A tyrosine sits near the end of a helix, flanked by a phenylalanine and a cysteine, just before the chain turns into a loop. It belongs to our target, a bacterial RNA polymerase sigma factor of the sigma-70 family.

Here is the target sequence: MAFYASEHASQVRRAYLLVRSNELANDIVHDAMVGVWRRWPLENPAGYLSRSVLNGCRDAGRRRVSRADLLGRLRTDPVDSQPSEHLDDVLMALPFNQRAAVVLRFYCGWSTKEIAAAMDCPANSVGPWITRGLERMRRELS

And here is the nanobody we started from: QVQLVESGGGLVQPGRSLRLSCAASGYPLSRFEIAWYRQAPGKQRELVASIASFGRPKYADSVKGRFTISRDNGKNTVYLQMNSLKPEDTAVYYCNVPLLDYWGQGTQVTVSS

Modelled complex:
Amino acid sequence: MAFYASEHASQVRRAYLLVRSNELANDIVHDAMVGVWRRWPLENPAGYLSRSVLNGCRDAGRRRVSRADLLGRLRTDPVDSQPSEHLDDVLMALPFNQRAAVVLRFYCGWSTKEIAAAMDCPANSVGPWITRGLERMRRELS
Amino acid sequence: QVQLVESGGGLVQPGRSLRLSCAASGYPLSRFEIAWYRQAPGKQRELVASIASFGRPKYADSVKGRFTISRDNGKNTVYLQMNSLKPEDTAVYYCNVPLLDYWGQGTQVTVSS
Repeated sequence: MAFYASEHASQVRRAYLLVRSNELANDIVHDAMVGVWRRWPLENPAGYLSRSVLNGCRDAGRRRVSRADLLGRLRTDPVDSQPSEHLDDVLMALPFNQRAAVVLRFYCGWSTKEIAAAMDCPANSVGPWITRGLERMRRELS
Repeated sequence: QVQLVESGGGLVQPGRSLRLSCAASGYPLSRFEIAWYRQAPGKQRELVASIASFGRPKYADSVKGRFTISRDNGKNTVYLQMNSLKPEDTAVYYCNVPLLDYWGQGTQVTVSS
């Protein structure tokens, strides 16, 4: 109800940044929301939801938009040469943990501590993922 | 290619306000965290404020309550409203896209009695 309305849009937008498919992002968030409802009440439902969405994005990586990237030429509008498409490709080529850390840090503005909590990992894992992700992205974009 | 252009700097008396603008061309700023940095003579560049694509703004402790970062995606512009300016706020202020390491040329802010 109120929890759903307050969390849904941000979680879908975050999932989209990781899997680059609106359909897949919506499915992942829907499944994560069902998980929250099945376990209600939760002490920290927003935290649980975020972890569940990230896990769903990780699991969906090999089934993500690889076919949609090929078919992107078929759905290409007059703006098919947008600079953001190359950035999206480079981001999607990162290993998931690097991609998630970079997206959460630089698109979502999360702290290292917040990222570690959501990814259920030690805080000192996040820095190296970001460093390696940025190095690869900047090299590919230069 | 992306170009960032800062404007709105100047010379002001302590206690006054300035509003800095960072306009971009070639790429929509709405997709990125955008940051304002400042660098005083002889000092290292320091983060002042940042605003994410969708998230809460963040501020350095030294400017909290006095500075406000905001975004107008329709104009592809990010603003830094600087109130209650102090001499220690004197610096060149830079707009930055941290993910891509893009920087503007900077705009000078001088707070002098």

Every structure and binding effect I describe was computed, not measured. Residues are numbered sequentially along each chain, with no antibody numbering scheme. Mutations were always in the binder, and each variant was built on the current lead and compared with it. At first that was the starting nanobody, which the modelling could not place reliably on the target.

Carrying E33→R in CDR1, the binder was predicted to attach less firmly, so the mutation was dropped. It turned a negative side chain into a positive one, but neither form had a dependable position on the target, and I can offer no contact to explain the result.

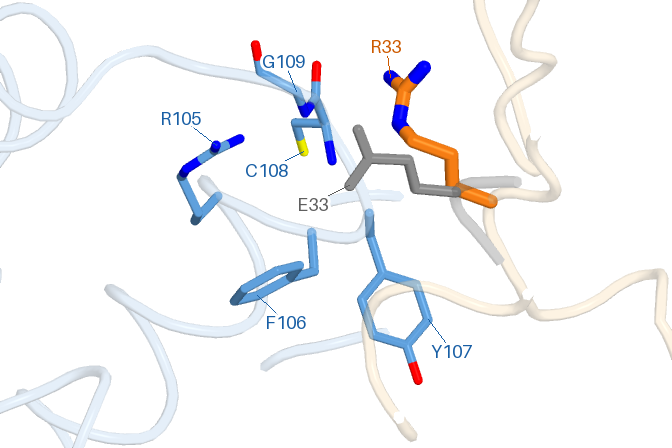
E33→R beside target residues R105 to G109, with the old side chain in gray, the new one in orange and the target's residues in blue. Here and below, any dashes link polar atoms that lie close in one sampled model; only those that persist from model to model count as bonds in the text.

Swapping in A52→G and F54→N left a weaker predicted binder. These CDR2 mutations removed a methyl group and traded an aromatic ring for a polar amide. The placement stayed uncertain, and neither was kept.

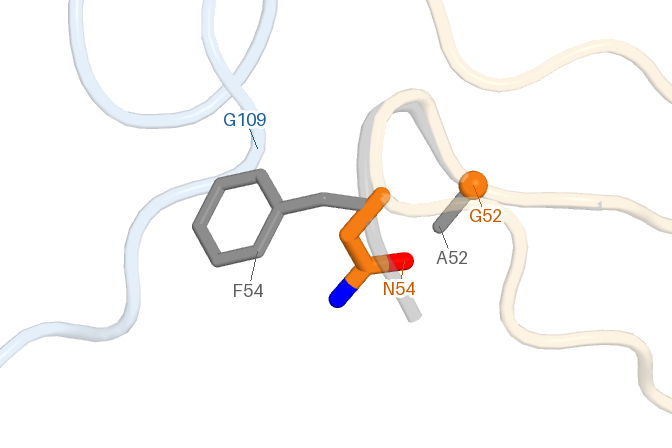
A52→G and F54→N near target G109, with the old binder laid onto the new pose.

Given R31→G in CDR1 and R56→E in CDR2, the nanobody was expected to bind worse. Together they took away positive charge and added negative charge, but without a trustworthy complex I cannot say which mattered. Both arginines stayed.

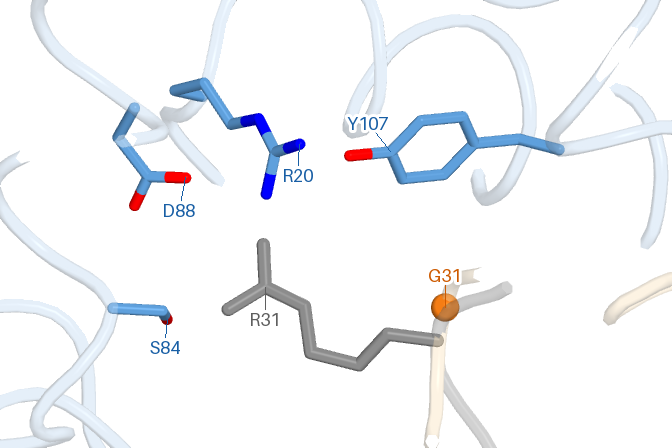
R31→G with target residues R20, S84, D88 and Y107.

The complex bearing A52→W and F54→T was modelled as looser than that of the current lead. This pair put a large ring at position 52 and removed the one at 54. Rearranging the bulk of CDR2 produced no convincing binding mode, and the pair was discarded.

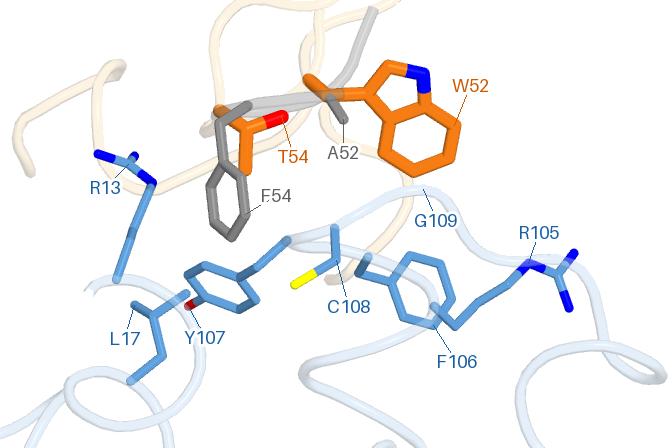
A52→W and F54→T with target R13, L17 and R105 to G109.

Versus the current lead, F54→Y bound worse in the prediction. It added only a hydroxyl to the CDR2 ring, and with no reliable placement the reason remained unclear. Phenylalanine stayed.

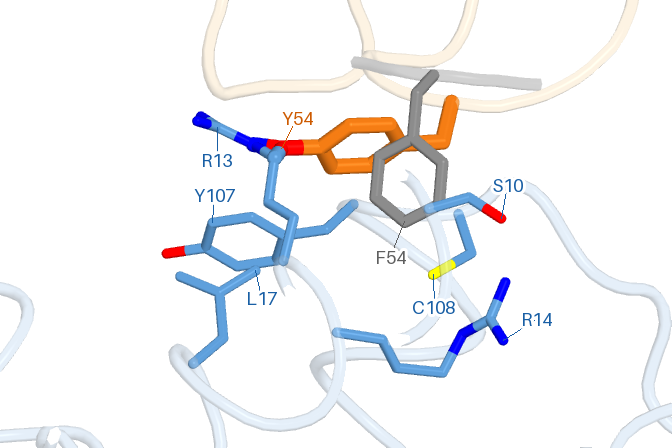
F54→Y with target S10, R13, R14, L17, Y107 and C108.

In the R31→I variant, the computed interaction was weakened. A branched hydrocarbon replaced the long, charged CDR1 side chain, and the binder still did not settle on the target. All these comparisons between uncertain structures deserve caution, and the starting nanobody remained the current lead.

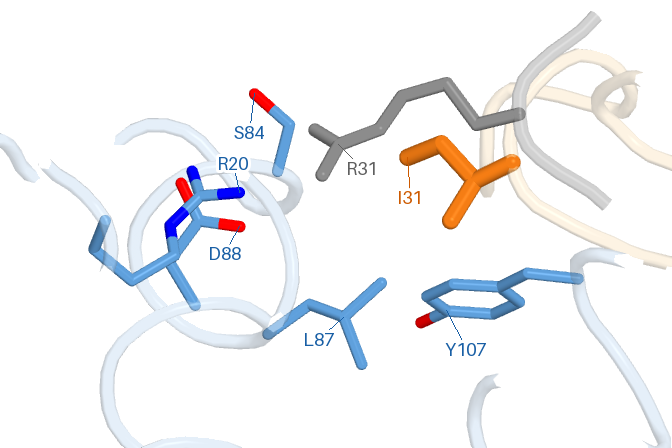
R31→I with target R20, S84, L87, D88 and Y107.

Carrying E33→M, the binder was predicted to attach more firmly, and it became the current lead. Now there was a credible complex to look at. M33 in CDR1 lay against the target's F106, and their backbones shared a hydrogen bond. Methionine is flexible and uncharged, so it can fit against an aromatic ring without the cost of pulling a charge out of water. That would explain why it succeeded where glutamate and arginine had not.

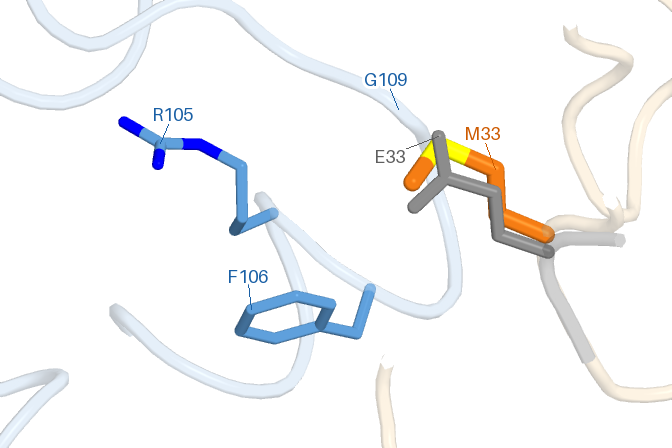
E33→M with target R105, F106 and G109.

Swapping in Y27→V and M33→R, both in CDR1, left a far weaker predicted binder, and the pair was rejected. The binder's Y27 had rested on target P83, S84 and L87, and M33 on F106. After the change, the complex was no longer dependable. I suspect the return of a charge at position 33, although the smaller residue at 27 may have contributed.

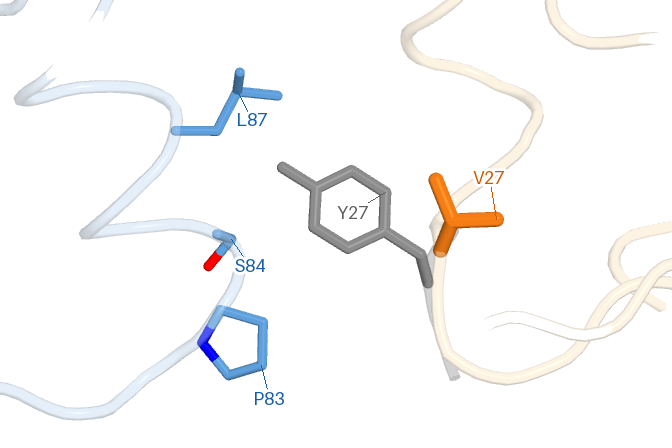
Y27→V near target P83, S84 and L87, with the variant laid onto the earlier design's pose.

Given R31→L and M33→E, the nanobody was expected to bind far worse. In the current lead, R31 formed a salt bridge with target D88 and leaned on Y107. Leucine cannot make that bridge, and glutamate undid the helpful mutation at 33. The binder again lost its defined position, as it had whenever residue 33 was charged, though this pair could not separate the two effects. Neither was kept.

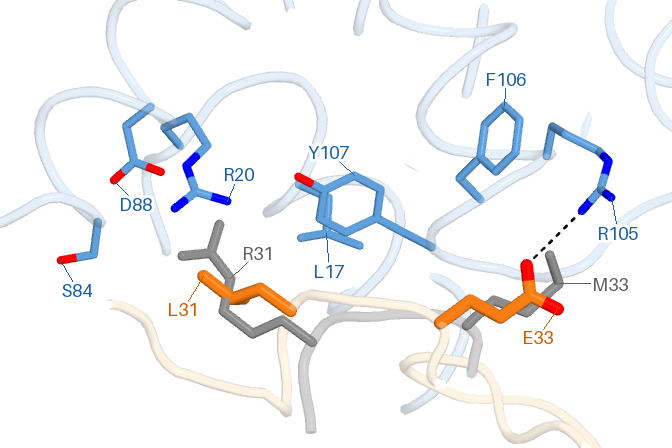
R31→L and M33→E with target residues including D88, F106 and Y107.

The complex bearing A52→V was modelled as looser, so alanine stayed. A52 in CDR2 had touched target C108. Valine reached Y107 as well, and the binder's K58 gained a salt bridge to target E114. Notice that these extra contacts do not explain the outcome. Perhaps a branched side chain fitted awkwardly here, but that is only a guess.

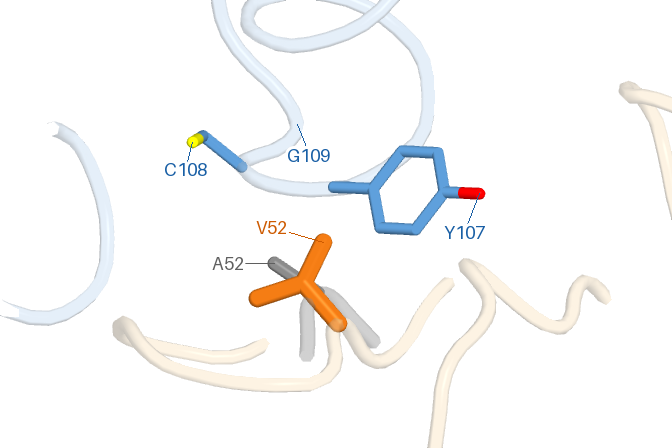
A52→V with target Y107, C108 and G109.

Versus the current lead, Y27→S in CDR1 with S53→P in CDR2 bound far better in the prediction, and both were carried forward. S27 gave up the tyrosine's contacts with target P83, S84 and L87. At position 53, serine had hydrogen bonded to the backbone of target Y107, whereas proline nestled against that residue. The neighbouring binder residue, F54, took over the backbone hydrogen bond and also pressed on Y107, while D101 in CDR3 met target R138.

There were losses too: the binder's R31 let go of D88, F32 left Y107, and M33 lost its backbone bond to F106. Proline restricts a loop's shape, so it may have held CDR2 in a better arrangement around Y107. Since the mutations came together, though, I cannot credit either alone.

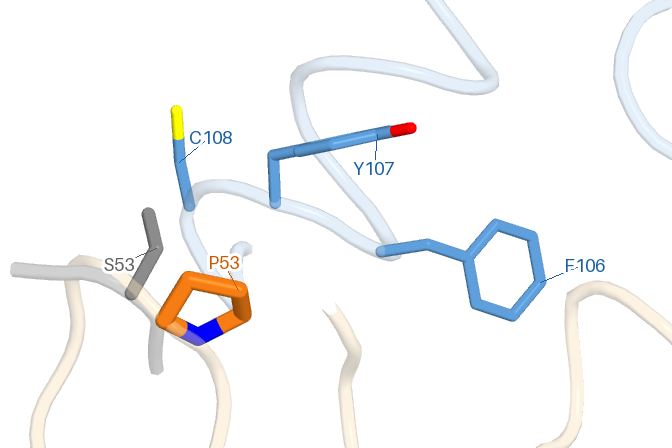
S53→P with target F106, Y107 and C108.

In the variant with P98→K and L100→F, both in CDR3, the computed interaction was greatly weakened, and the current lead stood. P98 had sat against target F106, with its backbone hydrogen bonded to R138. Lysine kept the first contact but lost the bond. L100 had only grazed target R138 and L141, while phenylalanine lay against L87 and L141. Meanwhile the binder's L99 lost Y107, and D101 lost R138. The loop seems to have shifted, whether from losing proline's stiffness, gaining a positive charge near an arginine, or accommodating a larger ring.

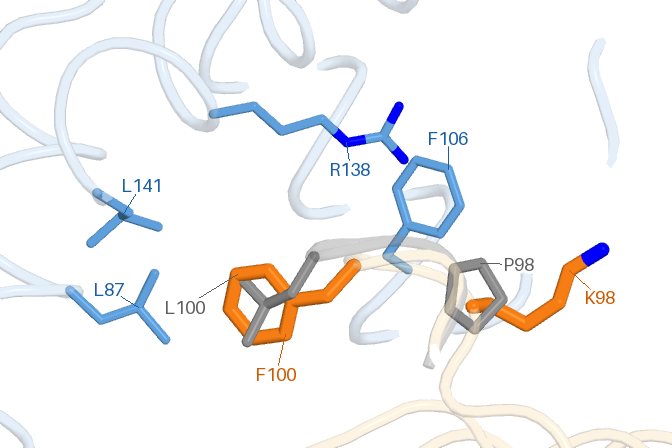
P98→K and L100→F with target L87, F106, R138 and L141.

Carrying F54→M and P57→I in CDR2, the binder was predicted to attach more firmly, and this became the current lead. F54 had touched target R13, L17 and Y107. Methionine gave up L17, kept the others along with the backbone bond to Y107, and added S10 and C108. A flexible chain may follow this surface better than a rigid ring. Position 57 made no lasting target contact before or after, but it could have changed the loop's shape, so the gain belongs to the pair.

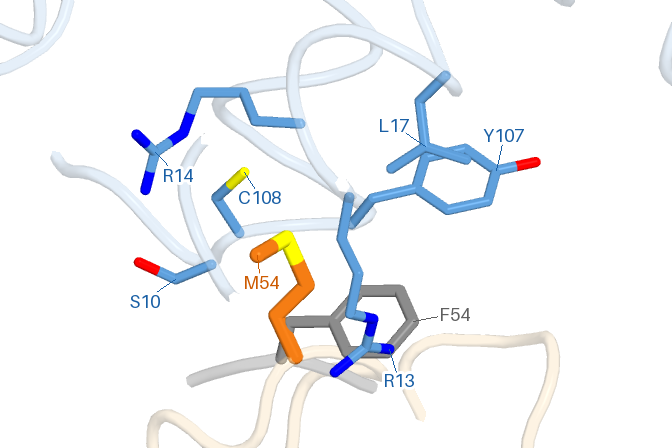
F54→M with target S10, R13, R14, L17, Y107 and C108.

Swapping in M54→T left a weaker predicted binder, so methionine stayed. Threonine kept the backbone bond to target Y107 and added another hydrogen bond to that backbone, and the binder's R56 picked up W110. But of methionine's packing partners, S10, R13, Y107 and C108, only R13 remained. This single mutation suggests that reach and nonpolar surface were worth more here than an extra hydrogen bond.

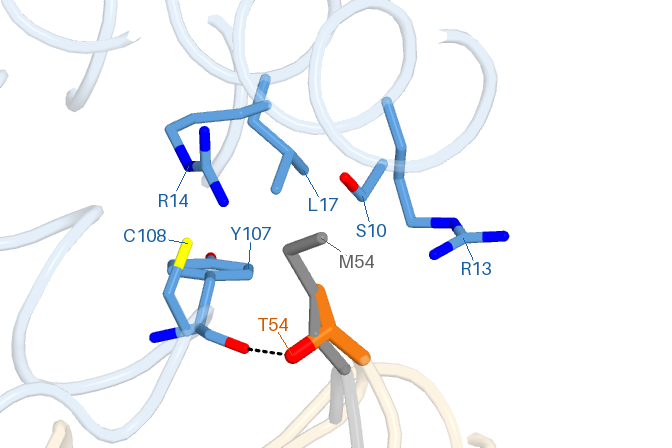
M54→T with target S10, R13, R14, L17, Y107 and C108.

Given P53→L and M54→R, the nanobody was expected to bind far worse, and both were dropped. Leucine still lay against target Y107 and bonded to its backbone, but proline's backbone bond to R13 was gone. Arginine at 54 touched target A9, S10 and R13 while abandoning Y107 and C108, and it brought its positive charge close to that of R13. The binder's R56 again reached W110. Charge repulsion and a more flexible CDR2 are both plausible causes.

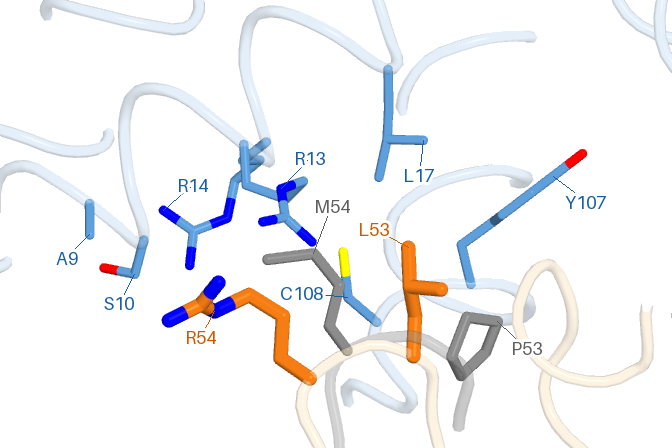
P53→L and M54→R with target residues including A9, S10, R13, Y107 and C108.

The complex bearing K58→T was modelled as about as tight as that of the current lead, which was retained. K58 in CDR2 had hydrogen bonded to the backbone of target G109, and the shorter threonine merely brushed that residue. Apparently the bond added little, as often happens when water can supply an equally good partner.

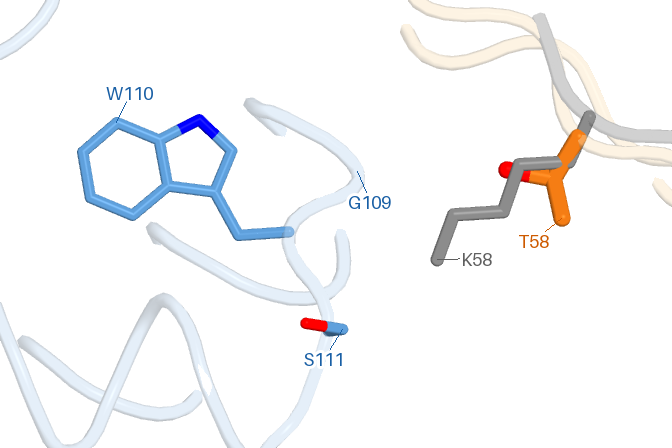
K58→T with target G109, W110 and S111.

Versus the current lead, F32→V in CDR1 with L99→Y in CDR3 bound far worse in the prediction, and the pair was rejected. F32 had rested on target L87, which valine scarcely reached. L99 had fitted among target L87, F106, Y107 and M137. Tyrosine kept most of these and the backbone bond to R138, but exchanged L87 for L134. Both mutations thus withdrew from L87, and leaving that greasy side chain uncovered may have been costly. The larger, more polar tyrosine may also have fitted poorly.

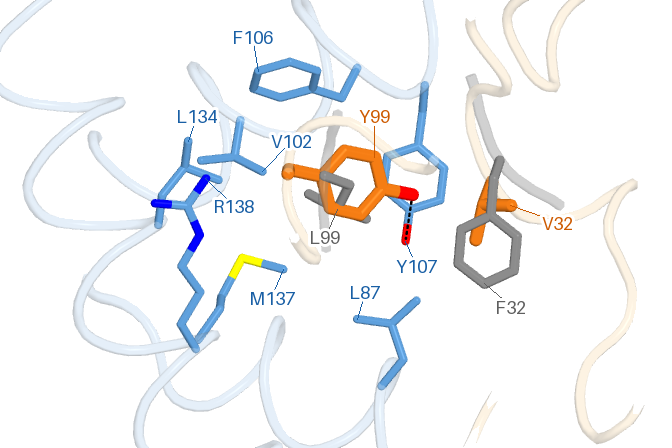
F32→V and L99→Y with target residues including L87, F106, Y107, L134, M137 and R138.

The best design overall therefore carried Y27→S, E33→M, S53→P, F54→M and P57→I. It was predicted to bind far better than the starting nanobody, through a confidently modelled interface.

Here is its sequence: QVQLVESGGGLVQPGRSLRLSCAASGSPLSRFMIAWYRQAPGKQRELVASIAPMGRIKYADSVKGRFTISRDNGKNTVYLQMNSLKPEDTAVYYCNVPLLDYWGQGTQVTVSS

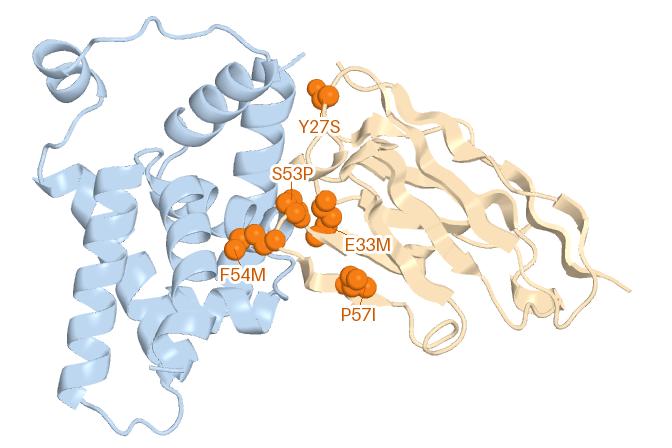
The whole final complex, with the target in pale blue, the binder in pale orange and the side chains that differ from the start as orange spheres.

So what does this target want? The predictions favored nonpolar side chains around its F106, Y107 and L87. Binder position 33 did best with a flexible, uncharged methionine against F106. In CDR2, the favored combination was a small alanine at 52, proline at 53 against Y107, and methionine at 54, spanning S10, R13, Y107 and C108 while bonding to the Y107 backbone. The binder's F32 and L99 covered L87, and the backbone at P98 and L99 held target R138. Around this core, binder R31 hydrogen bonded to S84 and R56 paired with E114, while position 58 tolerated threonine and 27 needed no steady contact.

The predictions argued against a charge at binder position 33 and a short polar residue at 54. With less certainty, because those mutations came in pairs, they also disfavored positive charges near the target's R13 and R138, replacing the prolines at 53 and 98, and uncovering L87. An added hydrogen bond or salt bridge was no guarantee of improvement, and the favored design kept its close nonpolar fit around F106 and Y107.